# Mutating a nanobody against a CRP-like cAMP-binding protein

The target was the CRP-like cAMP-binding protein from *Salinibacter ruber*.

Target sequence: MTERLARYLVEQVPTVLDNPPTVLTVELDIPKSVLAAELGTVPETLSRALRTLQDKDLIRTEDADIVLTDVRGLRHLVDSA

Starting nanobody, numbered sequentially along the chain: QVQLQESGGGLVQAGGSLRLSCATSTHIFSFKAIAWFRQAPGKEREFVAVLIIGVRYTDYANSVKNRFTISRDNAKNTVYLQMNSLKPEDTAVYYCAAAVQRISSYDPEEYDNWGQGTQVTVSS

Structure prediction before any mutation:
């Protein structure tokens, strides 16, 4: 699940940027329960995946938003899986 | 089926301000990007500003940086262009455009939906 969440977040990064910013806020326009369903999981499993990425210093949560604190690190996680 | 409607254009003195609105007929999050373009008489349509949907990311043409601000109100399905410190060179028809697919450039061809345009005239 952590890889699927990281892939979702990386897919939100604008493709017009050849060198994207290190820090980027992803705005969730849907509740986390809906996001969990879209990723094929339940809210508790999504919450654990978010904590895992946050513990790795790859993201930070702010209310409904997810701040990608290391976009390149997220991409490496997705590419190495 | 998607409709974009610009408003807020008009005549203003140099140094003045205007706020353009782009109302969409559907929820903003159904798009991947919403942008403003402008076209002066005899010139090609040029990029002004873009707001990427799903992230907090905006970008601007160099000629309008620090003078124009693109923003949105999700509850109203509306995108705004705040235009400050207006110059005669800003005189143009301003178009709102929306893309349903991720964009890879700021070119007008990336956008599927266009408004009819609103005239902005800046007198010296």
């Amino acid at each position: 699940m952590t890889e699927r969440l990281a892939r979702y977040l990386v897919e939100q990064v604008p493709t017009v940027l050849d060198n994207p910013p290190t820090v980027l806020t992803v705005e969730l326009d849907i509740p986390k329960s809906v996001l969990a369903a879209e990723l094929g999981t339940v809210p508790e499993t999504l919450s654990r995946a978010l904590r895992t990425l946050q513990d790795k210093d790859l993201i930070r949560t702010e209310d409904a938003d997810i701040v990608l604190t290391d976009v390149r690190g997220l991409r490496h996680l997705v590419d190495s899986a | 089926q998607v409709q974009l409607q610009e408003s807020g254009g008009g005549l203003v003195q140099a140094g003045g301000s205007l706020r353009l609105s782009c109302a969409t007929s559907t929820h903003i999050f159904s798009f991947k990007a919403i942008a403003w373009f402008r076209q002066a008489p005899g010139k090609e349509r040029e990029f002004v500003a873009v707001l990427i949907i799903g992230v907090r990311y905006t970008d601007y043409a160099n000629s309008v940086k620090n003078r124009f601000t693109i923003s949105r109100d999700n509850a109203k399905n509306t995108v705004y262009l705040q235009m400050n410190s207006l110059k005669p060179e800003d005189t143009a028809v301003y178009y709102c455009a929306a893309a349903v697919q991720r964009i890879s450039s700021y070119d007008p061809e990336e956008y599927d939906n266009w408004g009819q345009g609103t005239q902005v005239t800046v007198s010296s």

All structures and outcomes described here are computed predictions, and none was checked at the bench.

## Trial 1: G54R+R102Q

In the nanobody's CDR2, G54 made a backbone-to-backbone hydrogen bond with target E27, while R102 in CDR3 hydrogen-bonded to the main chain of target E11 and V13. With G54R+R102Q, predicted binding was essentially unchanged, and the starting design remained the reference, the best design so far.

R54 kept the backbone bond and added a salt bridge to target D29. Q102 simply rested against target P14, and binder Y57 picked up target P21. The gains may have offset the lost hydrogen bonds.

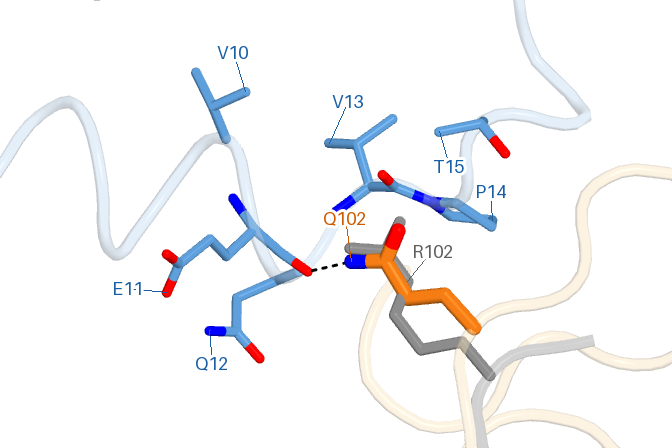
R102Q, with the old side chain in gray, the new one in orange and target residues V10 through T15 in blue. Here and below, any dashes link polar atoms that lie close in one sampled model; the text goes by what most predictions agree on, which may be fewer bonds.

## Trial 2: V55S+R56Y

Binder V55 sat among target Q12, P14, L24 and V26. Its neighbour R56 paired with the backbone of target T25 and formed salt bridges to E27 and D65. The double mutant was predicted to bind more weakly and was dropped.

It could not be placed reliably on the target. Losing a nonpolar side chain and a complementary charge could each have hurt.

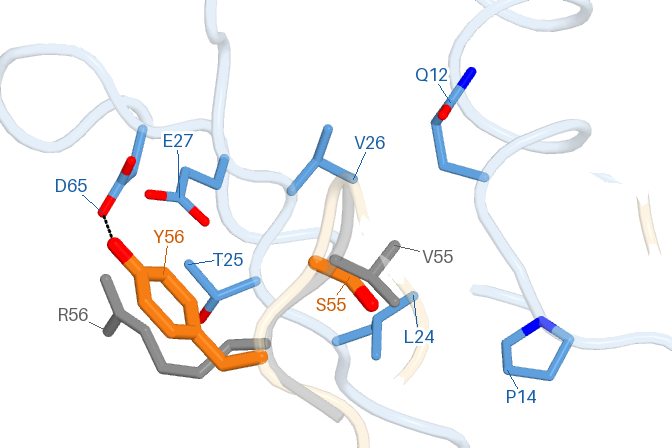
V55S+R56Y with target Q12, P14, L24 through E27, and D65.

## Trial 3: I52A

I52, in CDR2, lay against target P14. Trimming it to alanine left predicted affinity about the same, and the reference stood.

A52 had no lasting contact. Binder R102 lost its bonds to target E11 and V13, and Y57 moved from target L17 to V16, but binder I103 gained contact with target P14 and a main-chain pairing with T15. This rearrangement probably compensated for the smaller side chain.

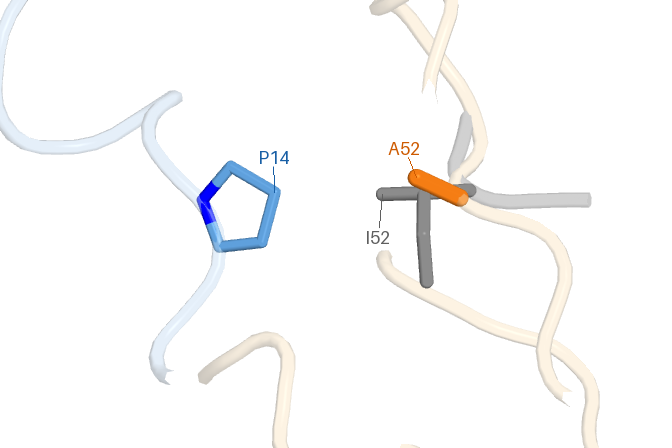
I52A beside target P14.

## Trial 4: S104I+Y106K

Within CDR3, S104 only grazed target T15 and V16, whereas Y106 packed against V16. Predicted binding showed no real change, so neither mutation was kept.

K106 left the interface, while I104 covered target P14 and V16 and bonded to the T15 backbone. Binder R102 rearranged its hydrogen bonds, and V55 and Y57 lost some packing. The isoleucine seemed to take over the tyrosine's job of covering this nonpolar patch.

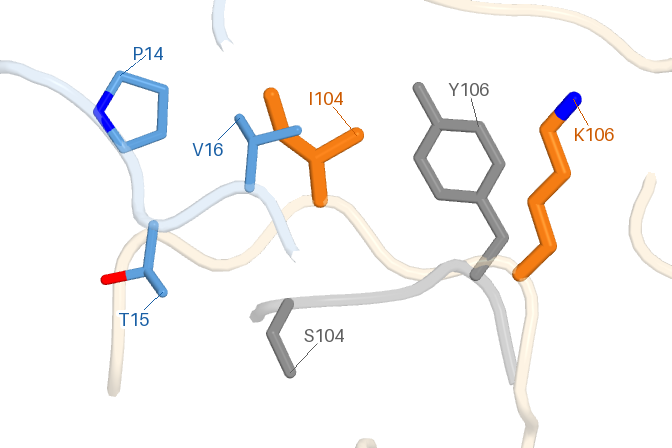
S104I+Y106K with target P14, T15 and V16, the old binder superimposed on the new pose.

## Trial 5: Y57L+I103L

Binder Y57 touched target L17, and binder I103 lay against target V16 while its backbone bonded to T15. Predicted affinity was lower with leucine at both positions, and the reference was retained.

No dependable pose emerged. Since leucine is also hydrophobic, shape may have mattered at one or both sites.

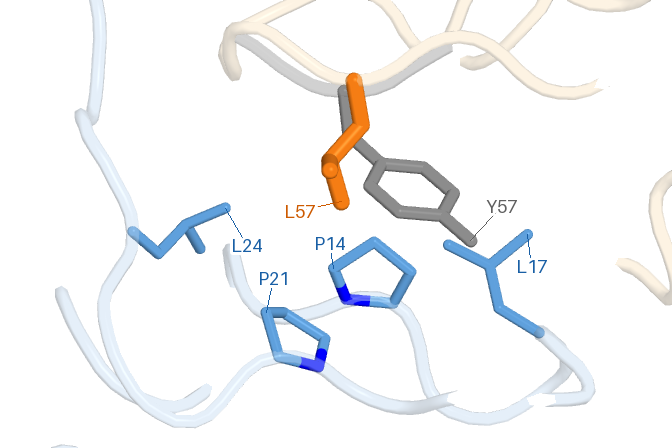
Y57L with target P14, L17, P21 and L24.

## Trial 6: R102N

This mutation shortened the CDR3 arginine that reached the backbone of target E11 and V13. The variant was predicted to bind about as well as the reference and was not adopted.

N102 made no persistent contact, and binder Y57 gained target P21. The arginine's hydrogen bonds apparently brought little net benefit, perhaps because ordering and desolvating a long, charged side chain is costly.

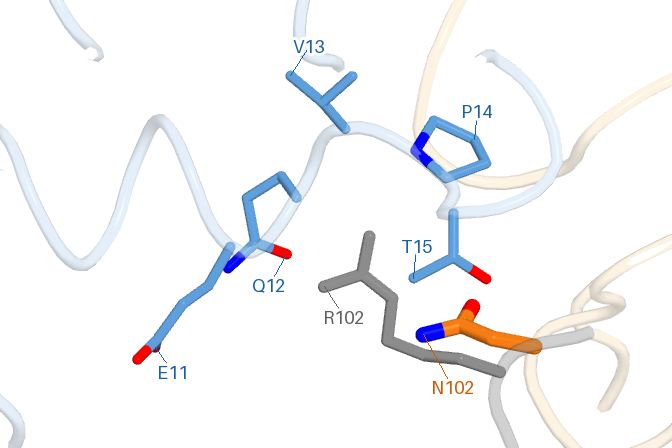
R102N alongside target E11 through T15.

## Trial 7: G54L+R102Y+S104A

Binder G54 paired with the backbone of target E27, R102 bonded to target E11 and V13, and S104 skimmed target T15 and V16. Together the mutations reduced predicted binding and were discarded.

The modelled placement was too uncertain to show contacts, leaving the cause unresolved.

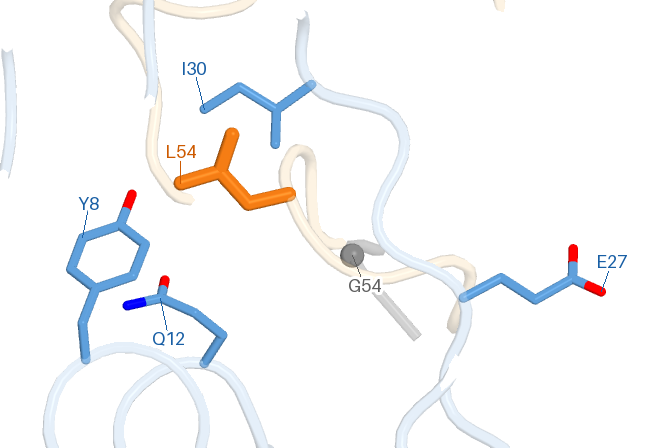
G54L with target Y8, Q12, E27 and I30.

## Trial 8: I34V+I52F+R102Q

I34 in CDR1 had no stable contact with the target. Binder I52 touched target P14, and R102 bonded to the backbone of target E11 and V13. Predicted affinity was much higher, and this triple mutant became the reference.

F52 spanned target P14 and V16, Q102 hydrogen-bonded to the main chain of target E11 and T15, and Y57 gained target P21. V34 still made no steady contact. A broad aromatic ring suits a surface of proline and valine, and R102Q had brought no gain alongside G54R in trial 1, so F52 was a plausible contributor. Its effect was not isolated, however, and the mutations may have cooperated.

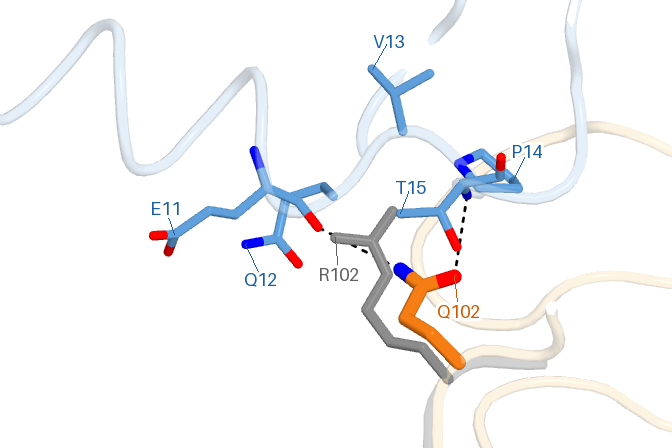
R102Q with target E11, Q12, V13, P14 and T15.

## Trial 9: I28L+G54R

Binder I28, in CDR1, had no consistent target partner, and G54 held its backbone bond to target E27. The mutant was predicted to bind more tightly, and both mutations joined the reference.

Binder L28 likewise found no partner, and R54 preserved the backbone bond without the salt bridge seen in trial 1. Elsewhere, binder F29 gained packing against target E27, and Q102 reached the backbone of target V13. The benefit may therefore have been indirect, and could not be assigned to either mutation.

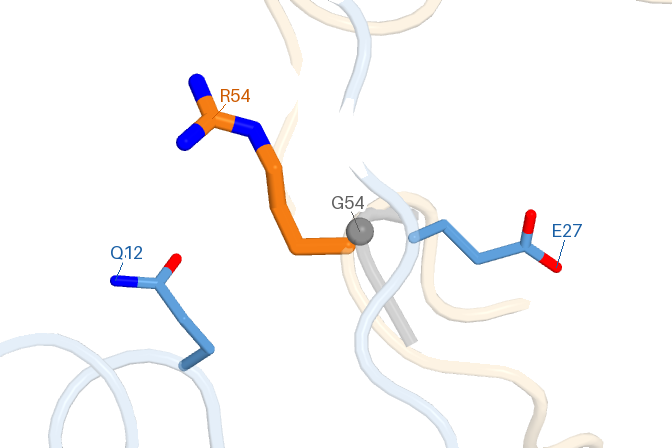
G54R near target Q12 and E27.

## Trial 10: R56E+Q102Y

Binder R56 formed salt bridges with target E27 and D65, and Q102 bonded to the backbone of target E11, V13 and T15. Predicted binding was sharply reduced, and the pair was rejected.

E56 still paired with the main chain of target T25, but put a negative charge beside the carboxylates of E27 and D65. Y102 retained only the bond to target E11. Charge repulsion and lost hydrogen bonds probably both contributed.

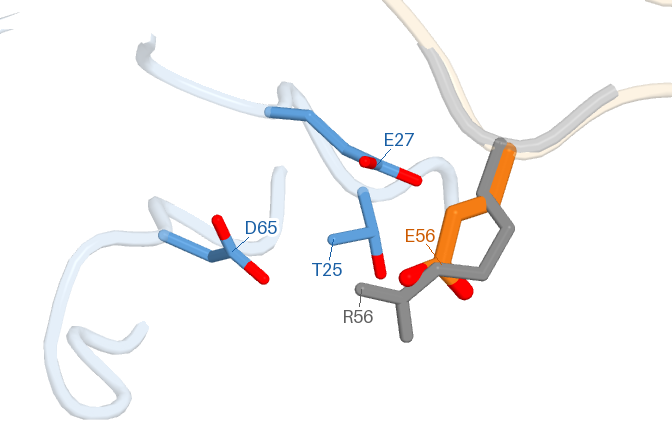
R56E with target T25, E27 and D65.

## Trial 11: F52M+S104A+Y106R

These binder positions converged on target V16: F52 covered it along with P14, Y106 leaned on it, and S104 brushed it. Predicted affinity was far lower, so the reference stayed.

There was no trustworthy pose to inspect. Removing both aromatic rings from around this hydrophobic patch was one possible explanation.

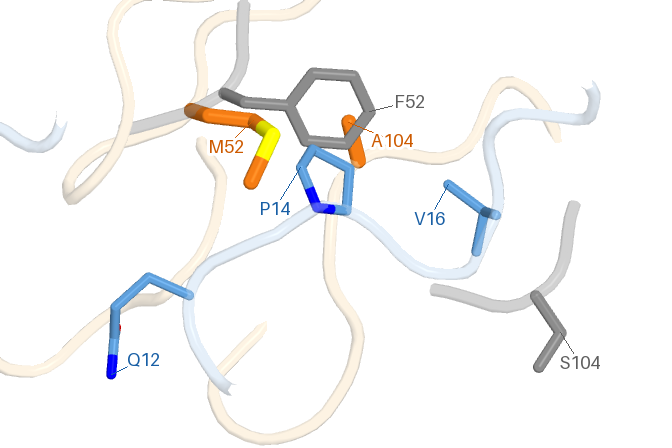
F52M+S104A with target Q12, P14 and V16.

## Trial 12: Y57N+Q102E+Y106F

Binder Y57 lay across target L17, P21 and L24, Q102 bonded to target E11, V13 and T15, and Y106 met target V16. This variant was predicted to bind much more weakly and was set aside.

N57 reached only target L24, and E102 bonded only to T15, while F106 preserved the V16 contact. Binder F52 gained target L17, but I103 lost its bond to target T15. Reduced packing at 57 may have hurt, as may glutamate's inability to donate hydrogen bonds to backbone carbonyls the way glutamine can.

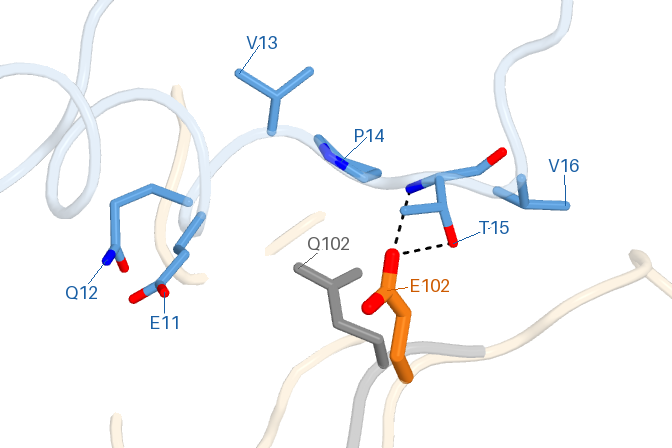
Q102E beside target E11 through V16.

## Trial 13: A33S+V55I+Q102H

Binder A33 made no regular target contact, V55 nestled among target Q12, P14, L24 and V26, and Q102 engaged the target backbone at E11, V13 and T15. The mutations greatly reduced predicted binding and were not carried forward.

S33 gained nothing, I55 touched only target P14 and V26, and binder F29 lost target E27. H102 packed against target Q12 and P14 but bonded only to E11. Isoleucine may have fitted poorly, and histidine's rigid ring seemed unable to reproduce glutamine's bonding geometry.

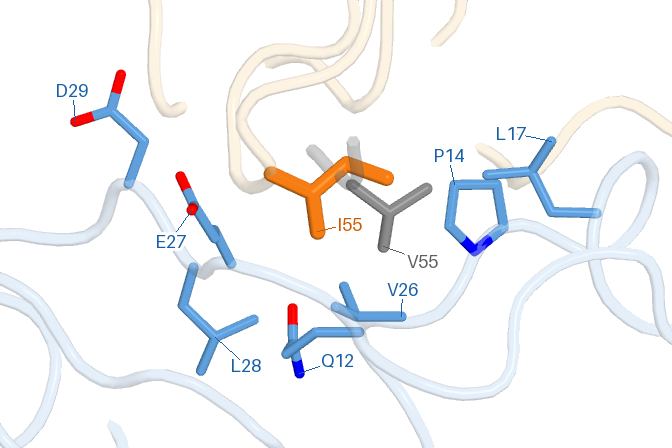
V55I with target Q12, P14, L17 and V26 through D29.

## Trial 14: I53L+R56K+Y57F

Along CDR2, I53 grazed target E27, R56 bridged to E27 and D65, and Y57 covered target L17, P21 and L24. Each mutation was conservative. Predicted affinity was much lower, and the reference was unchanged.

L53 and F57 reproduced their predecessors' contacts, but K56 kept a salt bridge only to target D65. Binder Q102 also lost its bonds to target V13 and T15. Arginine's broad guanidinium may span the acidic pair better than lysine's amine, although that mutation was not tested alone.

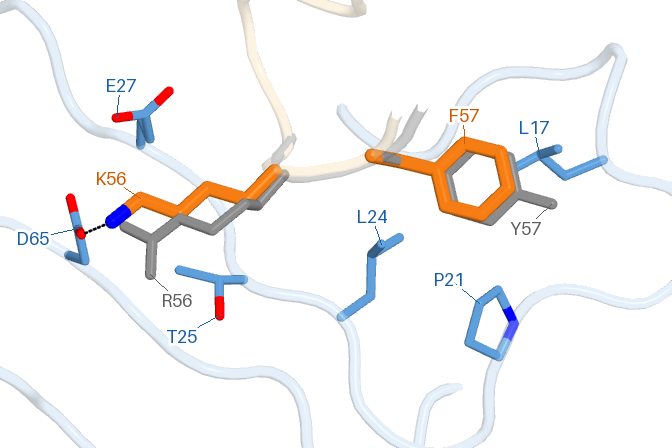
R56K+Y57F with target L17, P21, L24, T25, E27 and D65.

## Trial 15: K32R

K32, in CDR1, made only glancing contact with target Q12. With arginine there, predicted binding was improved, and the mutant became the reference.

R32 formed a salt bridge with target E11 and hydrogen-bonded to its backbone. As the only mutation, it could be credited with the gain. The charge was the same, so the likely advantage lay in arginine's longer reach and additional hydrogen-bond donors.

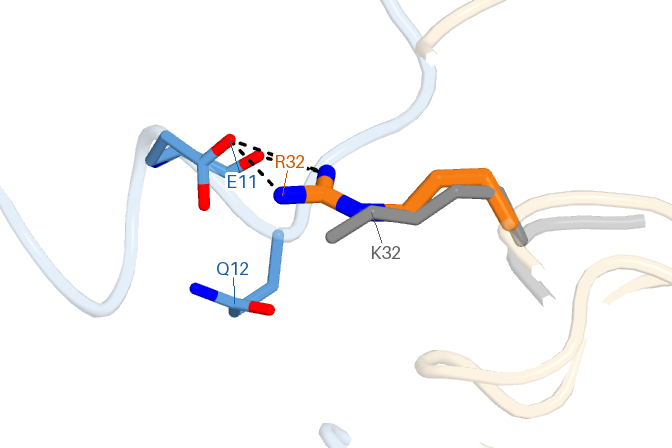
K32R with target E11 and Q12.

## Trial 16: F52I+V55I+Q102H

Binder F52 covered target P14 and V16, V55 contacted target Q12, P14, L24 and V26, and Q102 bonded to target E11, V13 and T15. The combination was predicted to bind far more weakly and was dropped.

I52 lost target V16, I55 lost L24, and H102 again bonded only to E11. Binder Y57 also let go of target P21 and L24, and F29 of target L28. The interface appeared to loosen broadly, with no single mutation clearly responsible.

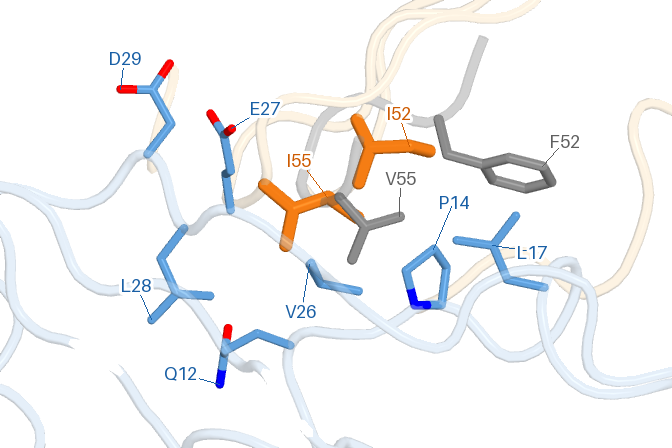
F52I+V55I with target Q12, P14, L17 and V26 through D29.

## Trial 17: S105W

S105 in CDR3 lay just within reach of target V16. Tryptophan here gave a much lower predicted affinity, and serine was retained.

W105 made the same marginal contact, so the contacts did not explain the drop. The bulky ring might have disturbed the conformation of CDR3.

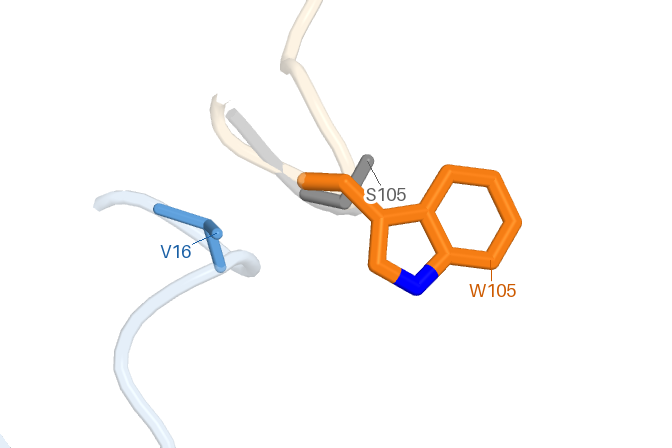
S105W near target V16.

## Trial 18: V55L

Binder V55 occupied the spot bounded by target Q12, P14, L24 and V26. Predicted binding was greatly reduced with leucine, and the reference held.

L55 no longer touched target L24. Binder F29 lost target L28, and Q102 lost its bonds to target V13 and T15. The site seemed closely matched to valine, so that a longer side chain unsettled neighbouring contacts. That agreed with the losses in variants carrying isoleucine, while serine may have been too small and polar.

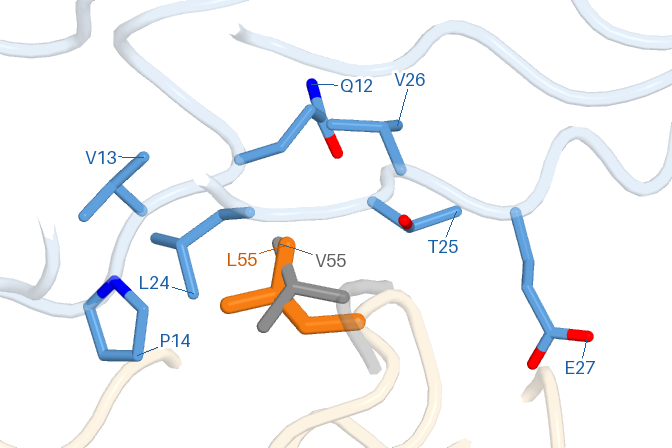
V55L among target Q12 through P14 and L24 through E27.

## Trial 19: F52L+S104F

Binder F52 lay over target P14 and V16, and S104 lightly touched V16. The double mutant was predicted to bind much more weakly and was not kept.

The nanobody shifted on the target. L52 reached only target P14, F104 covered P14 and V16, and R54 gained a hydrogen bond to target Y8. Meanwhile binder F29 lost target E27 and L28, and V55 lost target P14. A ring supplied from CDR3 apparently could not replace the one at 52 without disturbing the rest of the interface.

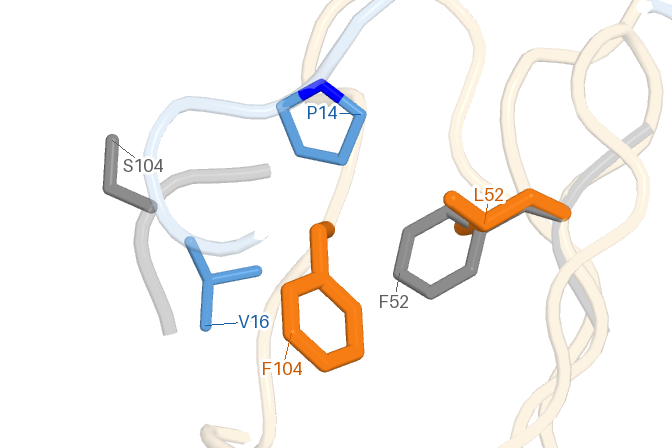
F52L+S104F with target P14 and V16, the old binder overlaid on the new pose.

## The best design and what the predictions favored

The best design came from trial 15 and carried I28L+K32R+I34V+I52F+G54R+R102Q. Its predicted affinity was much higher than that of the starting nanobody, and its interface was modelled with confidence.

Final sequence: QVQLQESGGGLVQAGGSLRLSCATSTHLFSFRAVAWFRQAPGKEREFVAVLFIRVRYTDYANSVKNRFTISRDNAKNTVYLQMNSLKPEDTAVYYCAAAVQQISSYDPEEYDNWGQGTQVTVSS

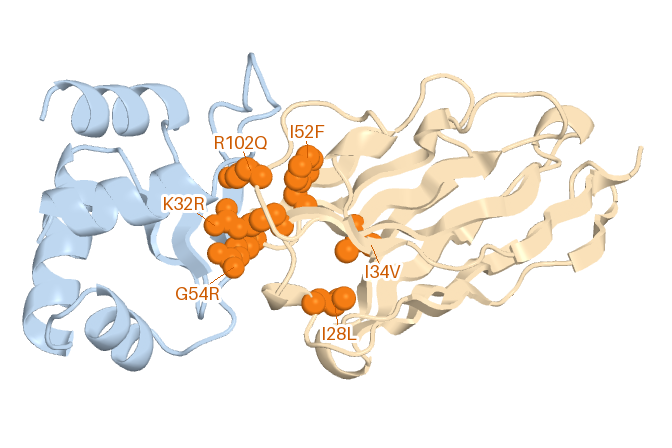
The whole final complex, with the target in pale blue, the binder in pale orange and side chains that differ from the start as orange spheres.

The predictions favored a binder whose CDR2 backbone, at 54 and 56, paired with the target strand at E27 and T25, with a compact valine between them at 55. Arginines suited the acidic residues nearby: binder R56 met target E27 and D65, framework R72 met E27, and R32 met E11.

The target's nonpolar surfaces were best served by aromatic or branched side chains. Binder F52 covered target P14 and V16, Y57 covered target L17, P21 and L24, and I103 and Y106 closed around target V16. Binder F29 added packing along target E27 through D29. In this setting, glutamine at 102 suited the exposed backbone of target E11, V13 and T15. The evidence was cleanest for R32 and V55, since the other preferences rested on combined mutations or modelled contacts.

The predictions argued against enlarging binder position 55 or placing tryptophan at 105. Less directly, they disfavored giving up arginine at 56, removing the rings at 52 or 57, or exchanging Q102 for an acid or a ring.